Biochemist: A tryptophan on a helix, with lysines close by, marks the site on this target, a SPOR domain-containing protein from Bacteroidota.

The target sequence, possibly a single domain, is: MRKFIIPLTFFFALALQGTSYSQDQLTAKGGFSVNADEEHYFLFVLNNRPADLPEVRASITKYIWKHYPKAHLKLTQIKVDGDLQNVPMIHVKGFKDKAEAMAFYAGLKKNRPDFLMMGMTKDYFAISKRNYESIVRSKSLAGYKPFFESNY

The starting minibinder is: SEREEAELRRLLEEFEREHPEALATLARAAAEGDADAQGSWELLLAAMRDPEKQGFTAEELRGGIEFLIDNFGPD

Predicted complex (target, then binder):
């Protein structure tokens, strides 16, 4: 099937071909790359409220039980030192690609579960395995949210 | 309803009977302070106490049980 493509300006022609304009296995900006076919994770970036963490973990677990009973998702709380030492995060594994992780993201926007309130969750987004490893290695989320918003 | 609650309790009883190793692993990990296990353990206990109050359909609860098997089963 031929894609309907509206050409932009001549100066926006990137070197990659054969996929959607946002799929880019080799084009990196700001240290992140779009890898649509790669395994994806989902991250919940939490406010540092230690007394609330058990409830947040249980609430995310309950949300998954109710909305994704056949997805076989796995949850882990991760701790990263450095700039992230006071930023608890919940890592959700089990998305084979970008599309599955973004369906989970869209479900959160539609269902609006209570744990997304500002008092519990600071931010949330899908992330490829490679970009996640970069965040852990750099011990920083710097630049990722703008990258996510521009490319997902 | 009594019928819906009976089905939810049947699913939980079946889990306890068929997957005692996953249940034991979950309980042990939660007792040891494993953060992932504590949330799952708390939710499982709440469901065992009053499954209809948790608002699960049978399909949703079955999926939650599969989640527990995947995360705490003998694999």
């Amino acid at each position: 099937m031929r894609k309907f493509i509206i050409p932009l300006t001549f100066f926006f022609a990137l070197a990659l071909q054969g996929t959607s304009y946002s799929q880019d296995q080799l084009t990196a900006k700001g240290g992140f790359s779009v890898n649509a076919d790669e395994e994806h994770y989902f991250l919940f970036v939490l406010n540092n409220r230690p007394a609330d963490l058990p409830e947040v973990r249980a609430s995310i677990t309950k949300y998954i039980w109710k909305h994704y009973p056949k997805a076989h998702l796995k949850l882990t709380q991760i701790k990263v030192d450095g700039d992230l030492q006071n930023v608890p995060m919940i890592h959700v594994k089990g998305f084979k690609d970008k599309a599955e992780a973004m369906a989970f993201y869209a479900g959160l926007k539609k269902n609006r579960p209570d744990f997304l309130m500002m008092g519990m969750t600071k931010d949330y987004f899908a992330i490829s395995k490679r970009n996640y490893e970069s965040i852990v290695r750099s011990k920083s989320l710097a630049g990722y949210k703008p990258f996510f918003e521009s490319n997902y | 309803s009594e019928r819906e609650e009976a089905e939810l309790r049947r699913l939980l009883e079946e889990f306890e009977r068929e997957h005692p190793e996953a249940l034991a692993t979950l309980a042990r990990a939660a007792a040891e302070g494993d953060a992932d296990a504590q949330g799952s353990w708390e939710l499982l206990l709440a469901a065992m106490r009053d499954p209809e109050k948790q608002g699960f359909t049978a399909e949703e609860l079955r999926g939650g049980i599969e989640f527990l098997i995947d995360n705490f089963g003998p694999d």

How do they meet?

Structural biologist: All the structures and changes in binding here come from computation, not measurement. The binder's third and fourth helices and the loop between them face the target helix carrying R57, T61, K62, W65 and K66. Helix 3 also reaches the target's T76 and Q77, on a strand.

Biochemist: What does G64→F, in binder helix 4, do?

Structural biologist: That design is far inferior to the start by the score. G64 only grazes the target's W65, and with phenylalanine the binder cannot be placed reliably. There is probably no room for a ring so near the tryptophan.

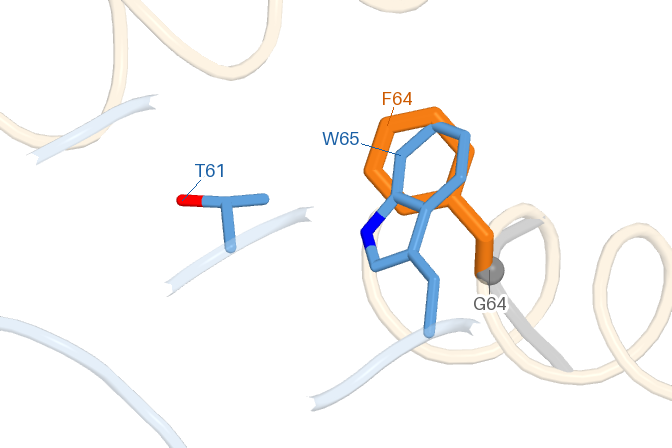
G64→F is overlaid on the earlier pose near target T61 and W65, with the old side chain gray, the new one orange and target residues blue. The close-ups each come from a single predicted structure, whose polar contacts are dashed; a bond that most other predictions lack is treated as absent in the text.

Biochemist: And E66→S, in the same helix?

Structural biologist: By the score it is inferior. The binder's E66 has no consistent partner on the target, yet serine leaves the binding mode uncertain. The contacts don't explain this loss.

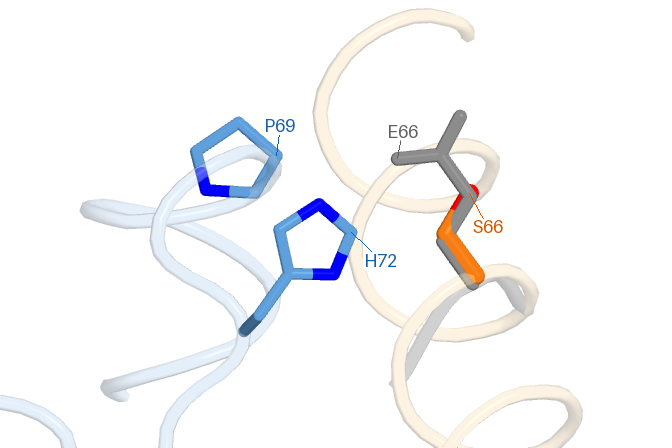
E66→S is overlaid on the earlier pose, with target P69 and H72.

Biochemist: How about L43→I, in helix 3?

Structural biologist: It is inferior by the score, so the start remains the current lead. L43 rests against the target's T61, K62 and W65, whereas isoleucine gives no dependable complex. Though equal in size, isoleucine branches nearer the backbone, which may suit both the helix and this surface less well.

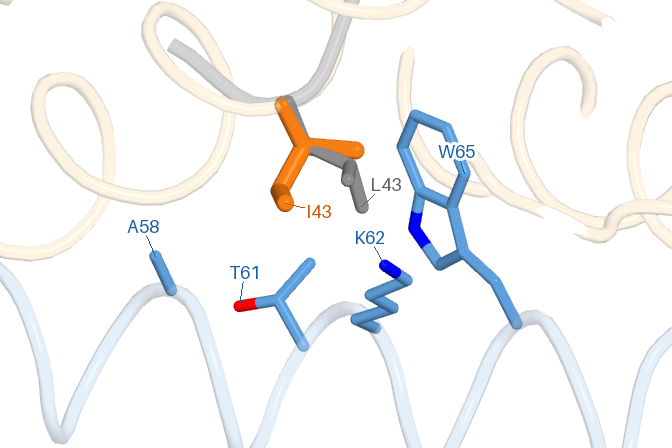
L43→I is shown with target A58, T61, K62 and W65.

Biochemist: What happens with S40→N, also in helix 3?

Structural biologist: This design is far superior by the score and becomes the current lead. S40 just brushes the target's T61, while N40 hydrogen-bonds to its W65, plausibly because the amide reaches farther. Elsewhere, binder Q54 gains a hydrogen bond to target K62, and binder E60 a salt bridge with target K66, so the whole interface may settle better.

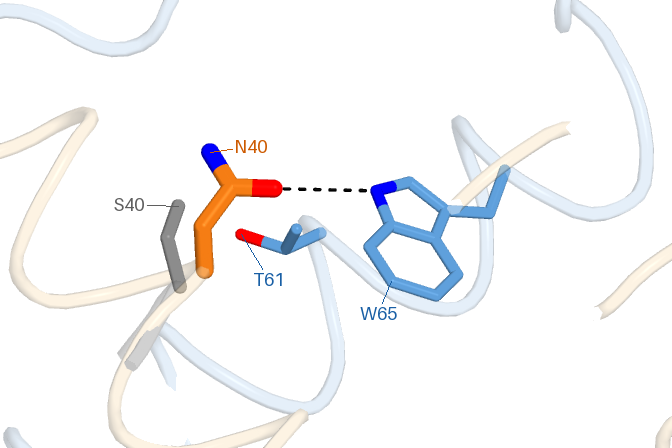
S40→N is shown with target T61 and W65.

Biochemist: And N40→L at that position?

Structural biologist: It comes out far inferior by the score, and N40 stays. Leucine is about asparagine's size, but its side chain cannot hydrogen-bond to the target's W65, and no trustworthy arrangement emerges. Taken with serine, that suggests the position needs both reach and polarity.

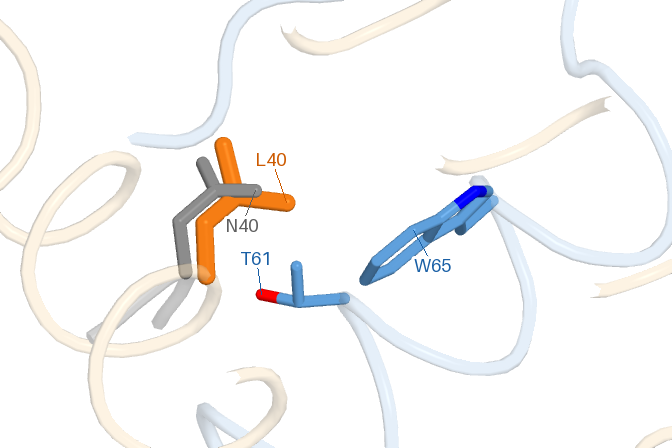
N40→L appears beside target T61 and W65.

Biochemist: What about N71→Q, in helix 4?

Structural biologist: That is inferior to the current lead by the score. The longer amide trades a glancing contact with the target's K74 for one with its H72. Such faint contacts offer no clear reason.

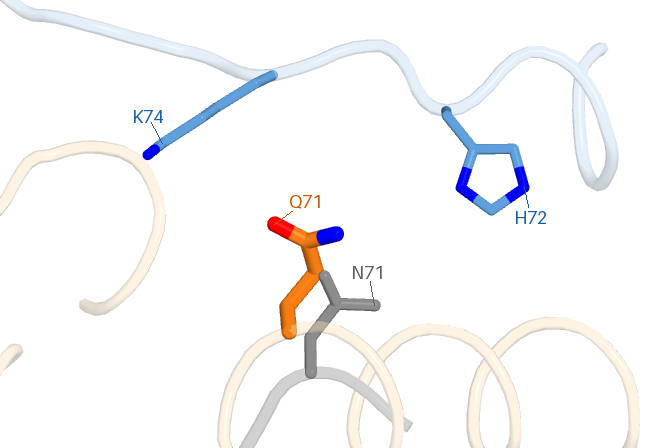
N71→Q is shown with target H72 and K74.

Biochemist: How does E42→A, in helix 3, fare?

Structural biologist: By the score, the design is inferior. E42 lies against the target's P54 and forms a salt bridge with its R57, and alanine's loss of both is the likely cause. Binder F67 picks up target L73, but binder D36 no longer rests on target K74, and the Q54 hydrogen bond and E60 salt bridge that came with N40 disappear.

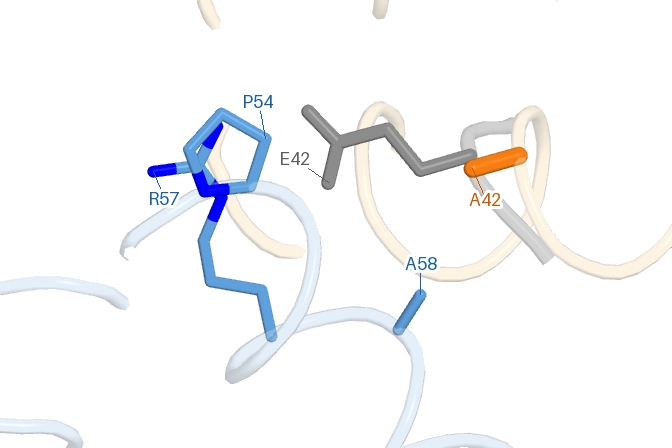
E42→A is shown with target P54, R57 and A58.

Biochemist: And L68→F, in helix 4?

Structural biologist: It is far inferior by the score. L68 sits against the target's W65, and with phenylalanine the binder finds no convincing position. Aromatic rings can stack well, but this one may be too bulky or rigid for the space.

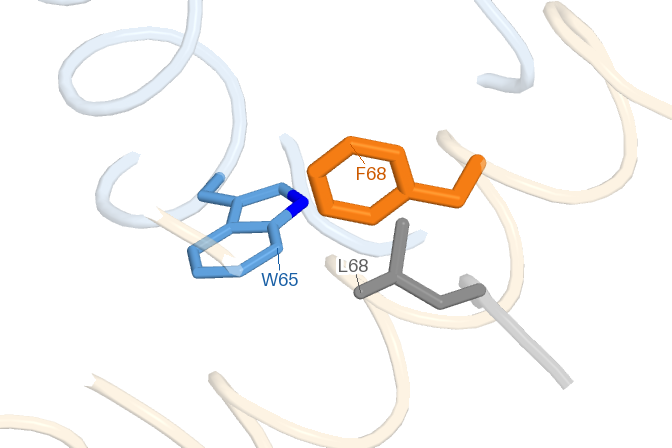
L68→F is shown with target W65.

Biochemist: What does the binder mutation E42→Q give?

Structural biologist: An inferior design by the score. Glutamine keeps glutamate's shape without its charge, loses the salt bridge to target R57 and only skims target P54 and A58. Binder D70 gains contact with target H72, but binder Q38 leaves R57, and binder Q54 and G55 lose hydrogen bonds to target K62 and K66. Together with alanine, this points to the negative charge.

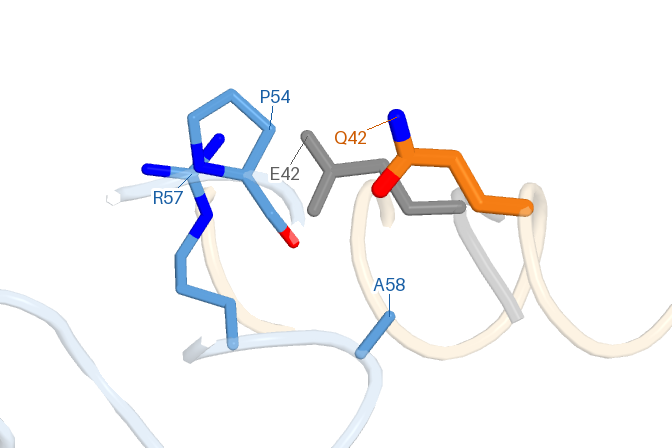
E42→Q appears beside target P54, R57 and A58.

Biochemist: What about E42→A/L61→Y, one mutation in each of those helices?

Structural biologist: The pair is far inferior by the score. E42's salt bridge to target R57 is removed, a large ring replaces a leucine that lightly touches target W65, and the complex becomes uncertain. Since E42→A alone costs less, tyrosine seems to add harm in this combination, perhaps by crowding.

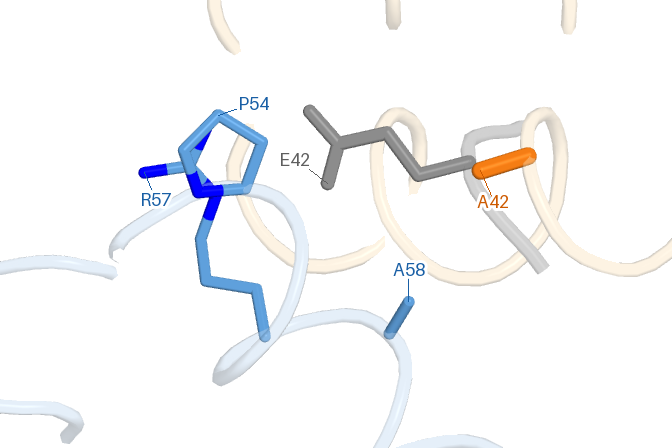
E42→A, one mutation of the pair, is shown with target P54, R57 and A58.

Biochemist: And E60→N, in helix 4?

Structural biologist: That proves inferior by the score. N60 still lies against the target's K66 but cannot keep glutamate's salt bridge, and binder G55 loses its backbone hydrogen bond to the same lysine. New contacts from binder L61 to target W65 and binder F67 to target H72 apparently don't compensate.

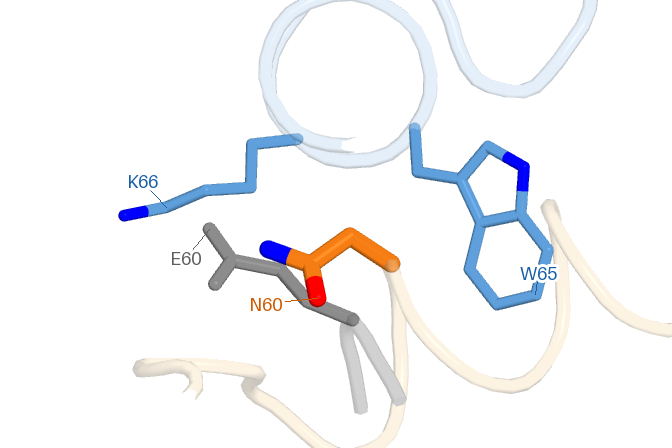
E60→N is shown with target W65 and K66.

Biochemist: How does L45→Q/F72→Y, in helices 3 and 4, compare?

Structural biologist: It is superior by the score, so both mutations join N40 in the current lead. Neither position consistently touches the target before or after, so the contacts leave the gain unexplained. Both become more polar, which might suit the binder's own surface, but neither can be credited separately.

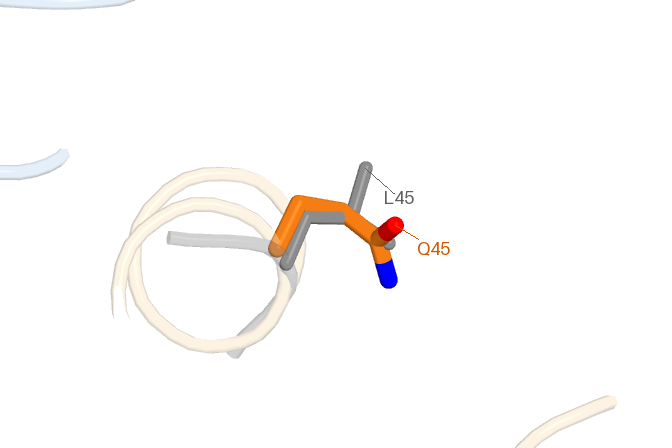
L45→Q is shown, with no target residue near enough to draw.

Biochemist: What about A47→L, in helix 3?

Structural biologist: By the score this is superior, and it is carried into the current lead. Alanine makes no lasting contact with the target, whereas leucine reaches its W65. The larger aliphatic side chain probably buries more of the ring, and leucine sits comfortably in a helix.

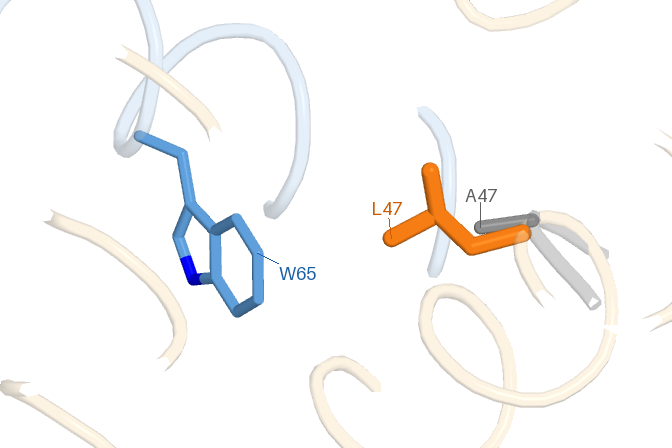
A47→L is shown with target W65.

Biochemist: And G55→W, in the binder's loop?

Structural biologist: That design is far inferior by the score. Both residues make the backbone hydrogen bond to the target's K66, so the contacts don't account for it. The loop may need a backbone shape that glycine adopts easily and tryptophan only under strain.

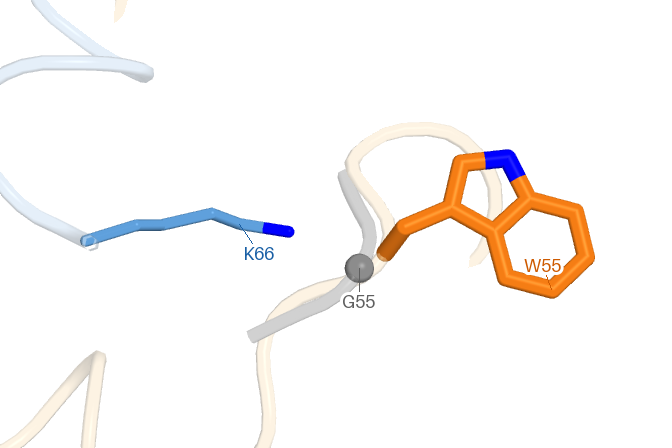
G55→W is shown with target K66.

Biochemist: What comes of A35→L/E42→R, both in helix 3?

Structural biologist: Together they are far inferior by the score. A35 nestles against the target's T76 and Q77. L35 keeps Q77 but exchanges T76 for target R57, adding a backbone hydrogen bond there. R42 touches target P54 and A58 without the salt bridge, and binder Q38 loses contact with R57. Repulsion between the arginines is plausible, though neither mutation is tested alone.

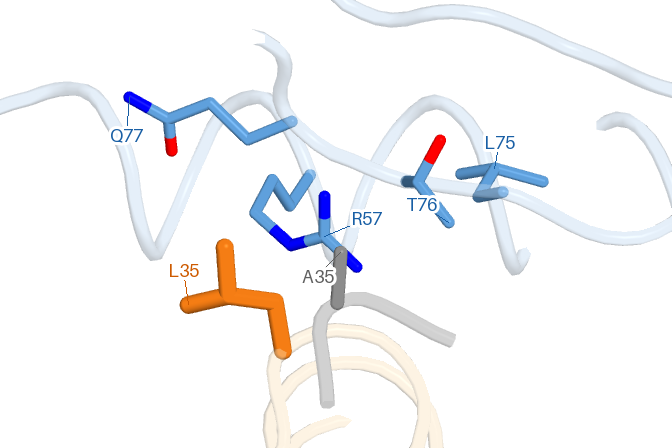
A35→L is shown with target R57, L75, T76 and Q77.

Biochemist: And L68→M, in helix 4?

Structural biologist: It is about level with the current lead by the score, so leucine stays. Methionine preserves the contact with target W65, while binder A35 gains target L75 and binder N71 hydrogen-bonds to target K74, with no clear net benefit. A flexible chain seems to fit where phenylalanine's ring does not.

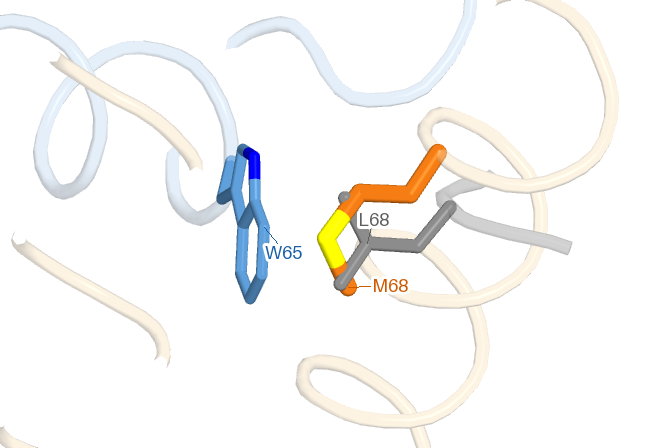
L68→M appears beside target W65.

Biochemist: Which design is best overall?

Structural biologist: The one carrying S40→N/L45→Q/A47→L/F72→Y. It is far superior to the start by the score, and its interface is predicted with confidence.

Its sequence is: SEREEAELRRLLEEFEREHPEALATLARAAAEGDADAQGNWELLQALMRDPEKQGFTAEELRGGIEFLIDNYGPD

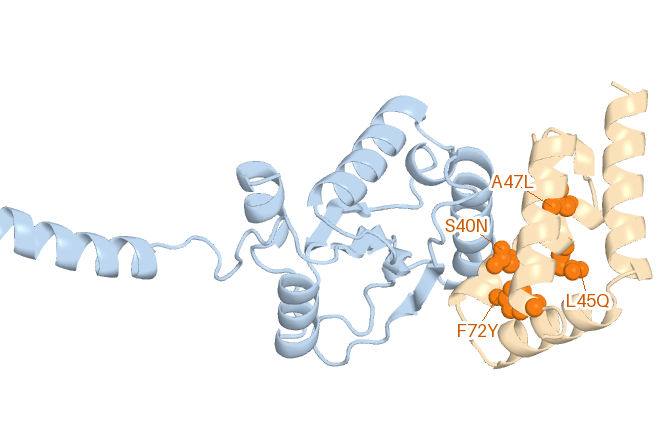
The whole final complex has the target in pale blue and the binder in pale orange, with side chains that differ from the start as orange spheres.

Biochemist: So what does this target want from a binder?

Structural biologist: The predictions favor surrounding the target's W65 with leucines at binder positions 43, 47 and 68, with methionine tolerated at 68, and an asparagine at 40 to hydrogen-bond to it. Around that center they favor glutamates at 42 and 60, paired with the target's R57 and K66, and glycine at 55 in the loop. Q45 and Y72 are favored as a pair, for reasons that remain unclear.

The modelled interface also includes binder F56 against target K62, W65 and K66, binder Q54 bonded to target K62, and binder D36 bonded to the backbone of target L75, though no mutation tests these.

The predictions disfavor aromatic rings at binder positions 55, 64 and 68, and probably 61, as well as isoleucine at 43, leucine at 40 and removal of the negative charge at 42 or 60. They also favor leaving the binder's E66 and N71 alone, although those have little or no contact with the target.